# Side-chain changes in a nanobody modelled against a lysozyme inhibitor

The surface covered by the binder combined the target's N-terminal loop and adjoining helices with neighbouring strands and a tryptophan-bearing loop. The target was the inhibitor of vertebrate lysozyme from Pseudomonas mangrovi, and the binder was a 113-residue nanobody. All structures and binding effects described here were computed, and none is an experimental finding.

Target sequence: MIAAWLAIASSAVSAAEAVDLRTLLANEEFRRSWQQLMQAEERLPEWIINLDGQSFPMQALEADGKRYLFGKLCEPERCSGERLFVLVDWDKDQAHALYVRLPEAMPADRAPSRYATLRWLGEPDALLQQVLQEQLAQEADWY

Starting nanobody: QVQLVESGGGLVQPGRSLRLSCAASGYTISGNPMAWYRQAPGKQRELVASIFSRDWTAYADSVKGRFTISRDNGKNTVYLQMNSLKPEDTAVYYCNVVVENYWGQGTQVTVSS

Folding the sequences together gives this model.
């Protein structure tokens, strides 16, 4: 069981250089919204449900005159293999996400875009899907 | 040019209170996420409190119920009210603009009997 490891990771995470997606779970409104979204989904890994994967600093994004907080996470031990891209409304507790999975064995040609499974969370509309795909396209070696 | 200037630190006895201030210039804090971090000697910097666009807040477990982050948009200043201070709260406290990653120079807080 990893309970003792989680306590140690909590100290290391609290020393992070920037606010990340996990920070938002400390807010009750966001936590409830995220939990409801997770309950509507099947077979999500624990690091997505708890937002405790390998984290990255949050960014601000604008699209169509609206602002969003953008965050990234990846699977703790296989960061290139599973990634989560999340948009959170700047003034609301709603989240929309893109969950990206690569197969464990990839062809040597290194074109993840041909092999990735994309899973939309939180029913992003066409604009938000485009925003999230643009962020995914910025990942190294994606095409 | 963005500047964040922390003030209000000092030496206090356990159980006492302090209020830290972070005055911003060159950056409007209204509607933007702001945070307080702290770094104790020999330890990594850790997140203490965050305040977001609608003034909702998040706190580290170690300070919940004792610390309160707030802001005065008219003065372009972020505050950290620290009550019931403990020796383990001893650290340099830093103000941070979350999404732009700007930092102040810090203010020392020492809690000792």
């Amino acid at each position: 069981m990893i309970a003792a490891w989680l306590a140690i990771a909590s100290s290391a995470v609290s020393a992070a250089e920037a606010v990340d997606l996990r920070t938002l779970l400390a807010n009750e409104e966001f936590r409830r919204s995220w939990q409801q979204l997770m309950q509507a989904e099947e077979r999500l890994p624990e690091w997505i449900i708890n937002l405790d994967g390998q984290s990255f600093p949050m960014q601000a994004l604008e699209a169509d005159g609206k602002r969003y907080l953008f965050g990234k996470l990846c699977e703790p031990e296989r960061c290139s293999g599973e990634r989560l891209f999340v948009l959170v409304d700047w003034d609301k507790d709603q989240a929309h996400a893109l969950y990206v999975r690569l197969p464990e064995a990839m062809p040597a040609d290194r074109a993840p875009s041909r092999y990735a499974t994309l899973r939309w969370l939180g029913e992003p509309d066409a604009l938000l899907q485009q925003v999230l795909q643009e962020q995914l396209a910025q990942e190294a070696d994606w095409y | 040019q963005v500047q964040l200037v922390e003030s209000g630190g000092g030496l206090v006895q356990p159980g006492r209170s302090l209020r830290l201030s972070c005055a911003a210039s060159g950056y409007t804090i209204s509607g933007n996420p702001m945070a307080w971090y702290r770094q104790a000697p020999g330890k990594q910097r850790e997140l203490v409190a965050s305040i977001f666009s609608r003034d909702w807040t998040a706190y580290a477990d170690s300070v919940k119920g004792r610390f309160t982050i707030s802001r005065d948009n008219g003065k372009n200043t972020v505050y950290l009210q620290m009550n019931s201070l403990k020796p383990e709260d001893t650290a340099v406290y830093y103000c941070n603009v979350v999404v732009e990653n700007y930092w102040g120079q810090g203010t020392q807080v020492t809690v000792s009997s």

Residues were numbered sequentially along each chain, without an antibody numbering scheme. Each candidate was made from, and compared with, the working design, meaning the best one up to that point.

## 1. Positions 56 and 58

Tyrosine was put in place of Trp56 and serine in place of Ala58, both in CDR2. The tryptophan had rested against target Leu24 and Asn27, while the alanine had grazed Thr23 and Ala26. In this binder, the pair greatly reduced predicted binding. No reliable placement emerged. A smaller ring and an added hydroxyl may have covered nonpolar surface less well, but their effects were not separated.

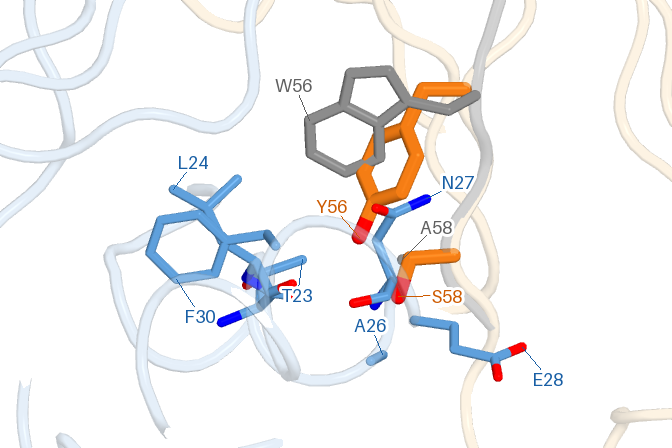
Tyrosine for Trp56 and serine for Ala58, overlaid on the earlier pose near target Thr23, Leu24, Ala26 and Asn27, with old side chains gray, new ones orange and target residues blue. Here and below, any dashes link polar atoms that lie close in one sampled model; a bond that most other predictions lack is treated as absent in the text.

## 2. Position 59

Arginine was put in place of Tyr59, a CDR2 residue without steady target contact. According to the calculations, this appeared to compromise binding. The complex became uncertain, which the contacts did not explain.

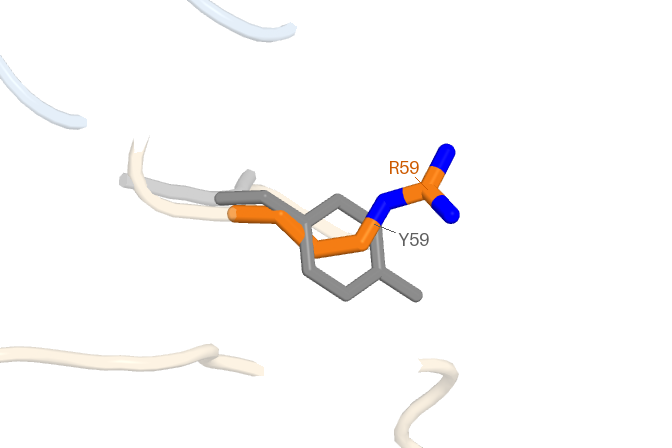
Arginine for Tyr59, with no target residue near enough to be drawn.

## 3. Position 99

Isoleucine was put in place of CDR3 Val99, which had lain against target Gln59 and Ala60. Set against the working design, this candidate was a stronger predicted binder, and the change was kept. Ile99 also reached target Met58, although binder Arg54 lost touch with Lys92. The extra carbon probably extended nonpolar contact while preserving the branched shape.

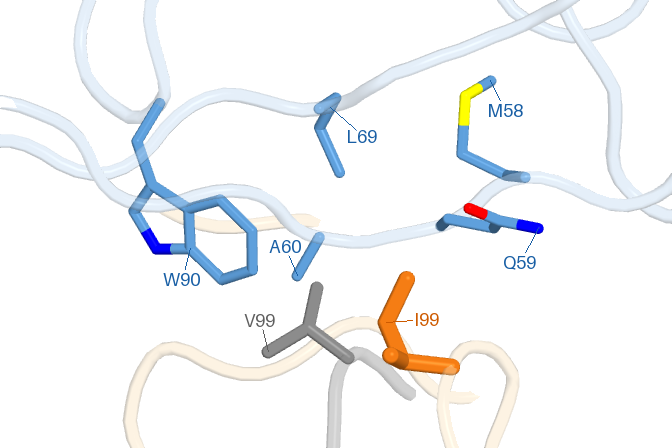
Isoleucine for Val99, with target Met58, Gln59 and Ala60.

## 4. Positions 33 and 57

Threonine was put in place of CDR1 Pro33, which had leaned on target Trp90, and valine in place of CDR2 Thr57, which had brushed Asn27. Together they rendered the binder far less potent in the model. No dependable pose resulted. Losing proline's rigid ring may have loosened CDR1, although the valine could also have contributed.

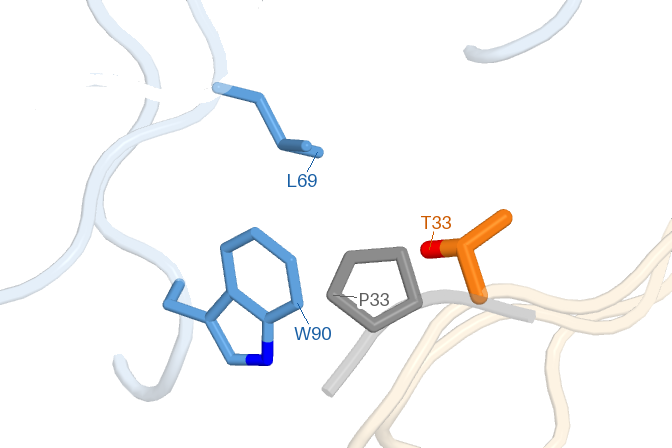
Threonine for Pro33, with target Leu69 and Trp90.

## 5. Position 53

Glutamine was put in place of CDR2 Ser53, which had hydrogen-bonded to the backbone of target Trp90. Predicted affinity was about unchanged, and the candidate was set aside. Gln53 kept that bond and lay against Leu69 and Trp90. Binder Arg54 gained a salt bridge, and Trp56 a hydrogen bond, with target Asp93. Why these additions brought no advantage was unclear.

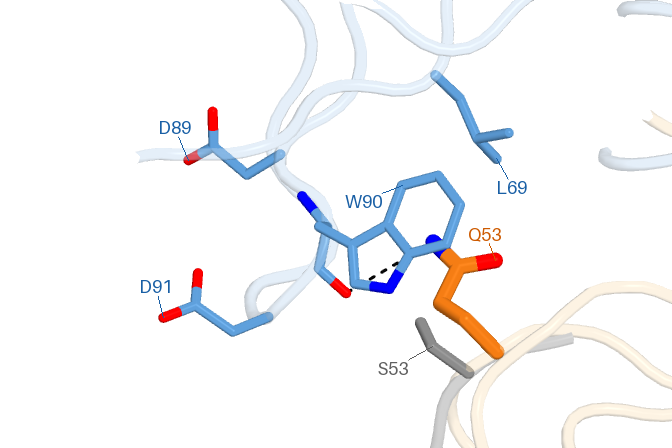
Glutamine for Ser53, with target Leu69, Asp89 and Trp90.

## 6. Positions 33 and 58

Leucine was put in place of Pro33, which adjoined target Trp90, and serine in place of Ala58, which skimmed Thr23 and Ala26. In this binder, the combination sharply lowered predicted binding. The binder could not be placed with certainty. Leucine is nonpolar but cannot restrain the backbone as proline does. Serine at 58 had also featured in candidate 1, so either change might have been responsible.

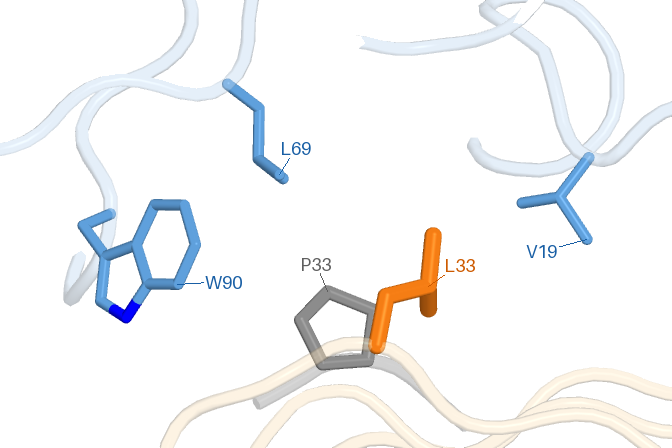
Leucine for Pro33, overlaid on the earlier pose with target Val19, Leu69 and Trp90.

## 7. Positions 53 and 58

Glutamine was put in place of Ser53, the partner of the target's Trp90 backbone, and valine in place of Ala58, marginally in contact with Thr23 and Ala26. The calculations indicated that the pair boosted binding, and both changes were carried forward.

Val58 settled against target Thr23, Ala26 and Asn27, while Gln53 hydrogen-bonded to the Asp89 backbone and lay on Trp90. Binder Trp56 added contact with Glu29 and Val88, and Arg54 regained Lys92, though Tyr37 lost its bond to the Val19 backbone. Because glutamine alone had been neutral, valine probably tipped the balance by filling space beside the helix.

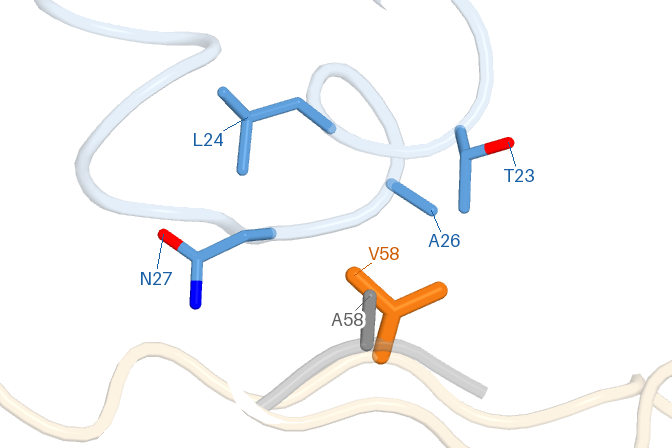
Valine for Ala58, with target Thr23, Leu24, Ala26 and Asn27.

## 8. Positions 35 and 99

Arginine was put in place of CDR1 Ala35, which just reached target Val19, and lysine in place of Ile99, which touched Met58 and Gln59. This candidate was a much weaker predicted binder than the working design. Its position on the target was unresolved. Either long, charged side chain could have been costly to bury against nonpolar groups.

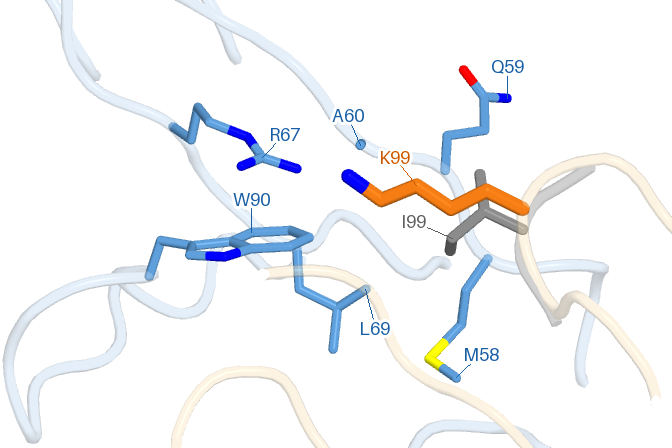
Lysine for Ile99, overlaid on the earlier pose with target Met58, Gln59, Ala60 and Arg67.

## 9. Position 32

Serine was put in place of CDR1 Asn32, which had hydrogen-bonded to target Arg67. This rendered the binder more potent in the model, and the candidate became the working design. Ser32 lay against target Trp90 instead. Binder Ser50 gained contact with Val19, Phe52 with Thr23, and Arg54 a hydrogen bond to the Asp91 backbone. The smaller residue may have let the binder seat more closely.

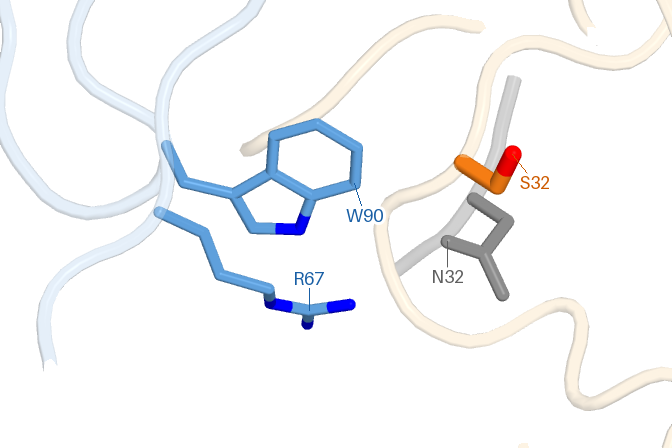
Serine for Asn32, with target Arg67 and Trp90.

## 10. Positions 50 and 57

In CDR2, glycine was put in place of Ser50, which touched target Val19, and lysine in place of Thr57, whose backbone hydrogen-bonded to Asn27. Predicted affinity was greatly reduced. Lys57 preserved the backbone bond, but Gly50 made no lasting contact. Binder Leu47, Phe52 and Gln53 lost interactions with target Glu17, Thr23 and Asp89, respectively, while Arg54 gained bonds to Lys92 and Asp93. A gap over Val19 was a plausible cause, though neither change was tested alone.

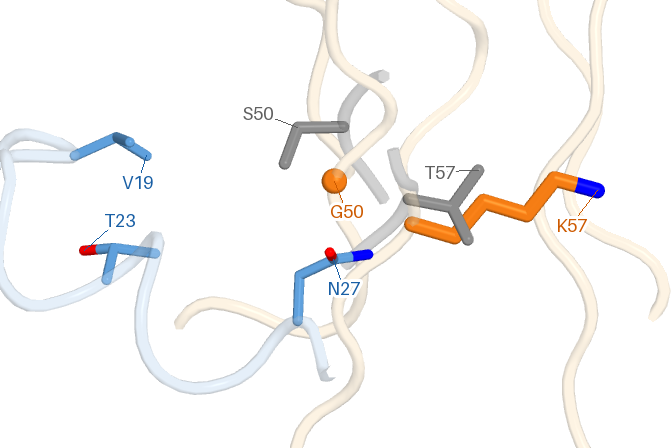
Glycine for Ser50 and lysine for Thr57, with target Val19, Thr23 and Asn27.

## 11. Position 33

Serine was put in place of Pro33, by then only lightly touching target Leu69 and Trp90. In this binder, that single change severely reduced predicted binding. No convincing complex formed. Together with the threonine and leucine candidates, this suggested that proline mattered more for loop shape than for direct contact.

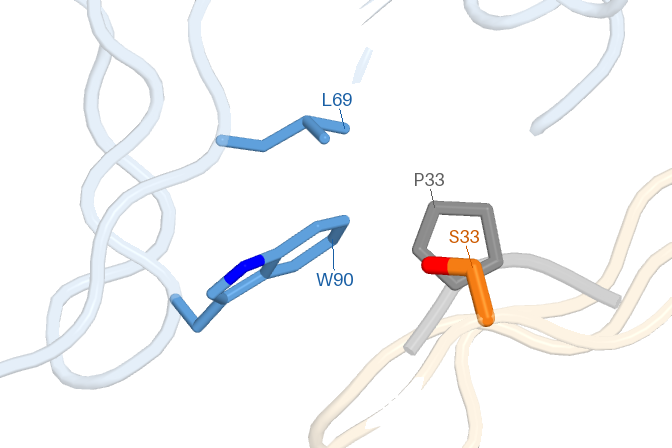
Serine for Pro33, with target Leu69 and Trp90.

## 12. Position 53

Serine was restored in place of Gln53, which had touched target Leu69 and Trp90 and hydrogen-bonded to the Val88 and Asp89 backbone. By calculation, the reversal appeared to compromise binding heavily. Ser53 touched Trp90 and bonded to its backbone. Binder Ser50 lost Val19 and Phe52 lost Thr23 and Leu69, although Arg54 gained a salt bridge to Asp93. Glutamine's reach, initially neutral, had apparently become important alongside Val58 and Ser32.

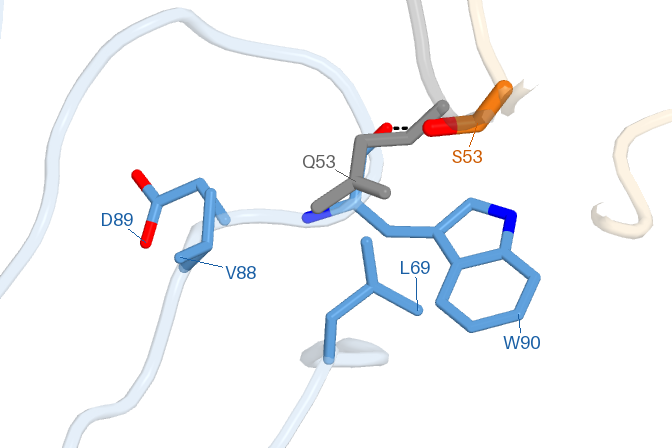
Serine for Gln53, with target Leu69, Val88, Asp89 and Trp90.

## 13. Position 53

Lysine was put in place of Gln53, which linked the target's Val88 and Asp89 backbone with the Leu69 and Trp90 surface. Relative to the working design, this candidate was a far weaker predicted binder. Lys53 retained only the Trp90 contact. Binder Leu47, Ser50 and Arg54 also lost contacts, while Tyr37 regained its bond to target Val19. Length alone seemed insufficient, since lysine lacks an amide that can both donate and accept hydrogen bonds.

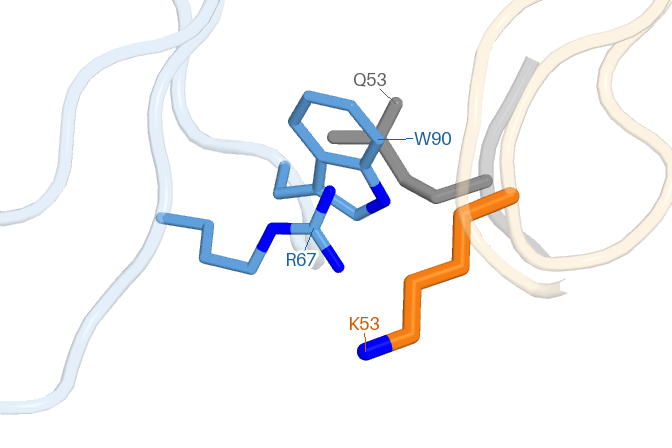
Lysine for Gln53, with the previous binder overlaid on the new pose near target Arg67 and Trp90.

## 14. Position 58

Aspartate was put in place of Val58, which sat against target Thr23, Ala26 and Asn27. It rendered the binder much less potent in the model. No trustworthy pose remained. A carboxylate here would probably shed water without finding a compensating charge.

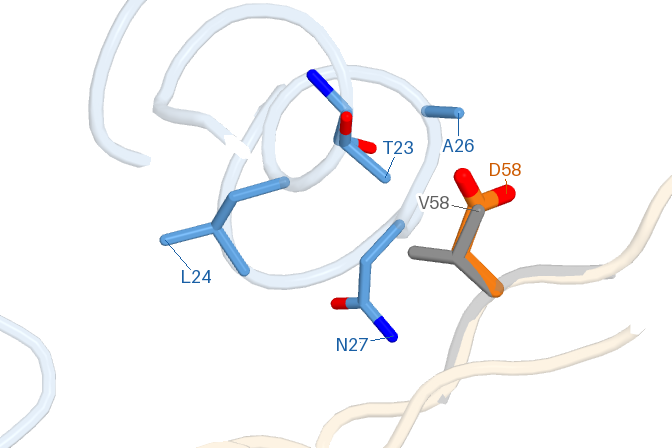
Aspartate for Val58, overlaid on the earlier pose with target Thr23, Leu24, Ala26 and Asn27.

## 15. Positions 58 and 99

Isoleucine was put in place of Val58, beside target Thr23, Ala26 and Asn27, and serine in place of Ile99, beside Gln59 and Ala60. Predicted affinity fell steeply. The binding geometry was again uncertain. Serine removed nonpolar bulk and isoleucine may have crowded the helix, but their shares could not be assigned.

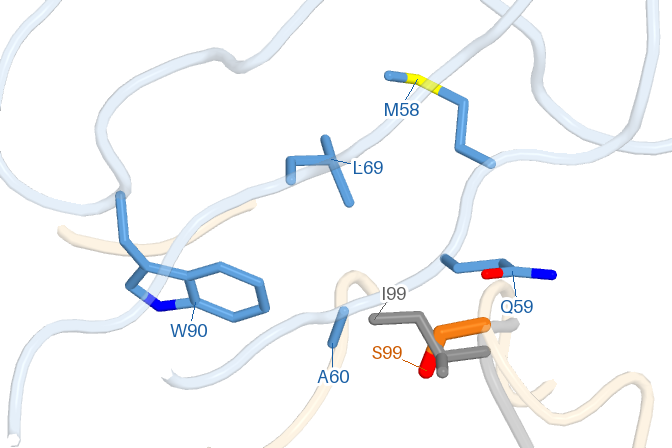
Serine for Ile99, with target Met58, Gln59 and Ala60.

## What the predictions favored

Candidate 9 was the best overall, carrying Ser32, Gln53, Val58 and Ile99. Its interface was modelled confidently, and its predicted binding far exceeded that of the starting nanobody.

Final nanobody: QVQLVESGGGLVQPGRSLRLSCAASGYTISGSPMAWYRQAPGKQRELVASIFQRDWTVYADSVKGRFTISRDNGKNTVYLQMNSLKPEDTAVYYCNVVIENYWGQGTQVTVSS

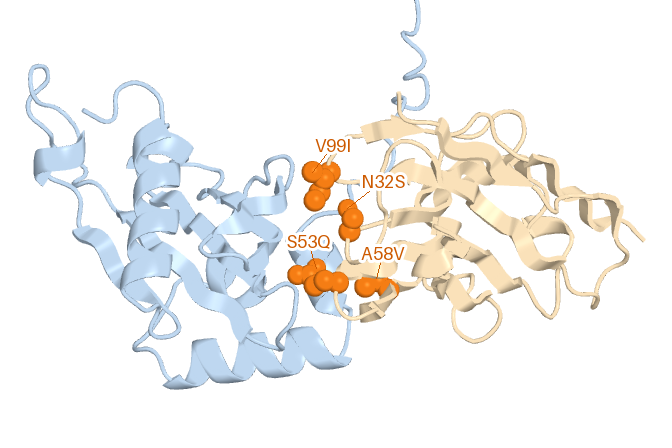
The final complex, with the target pale blue, the binder pale orange and side chains differing from the start as orange spheres.

The predictions favored close, largely nonpolar coverage of this target. Binder Leu47, Ser50, Phe52 and Val98 surrounded target Val19, and Trp56 spread across Leu24, Phe30 and Val88, while Arg54 engaged Asp91 to Asp93. None of these binder residues was varied alone. Branched nonpolar side chains suited the flanks, with Val58 against the target helix and Ile99 against Gln59 and Ala60. Around target Trp90, the models preferred a small serine at binder position 32, proline at 33 and, in the final context, a glutamine amide at 53 reaching the target backbone.

They disfavored replacing binder Pro33 or Tyr59 with the residues tried, shortening Gln53, and placing charge at 53 or 58. Charge at 35 or 99, serine at 58 or 99, and glycine at 50 were suspect only as members of paired changes. Extra salt bridges to target Asp93 did not by themselves signal better predicted binding.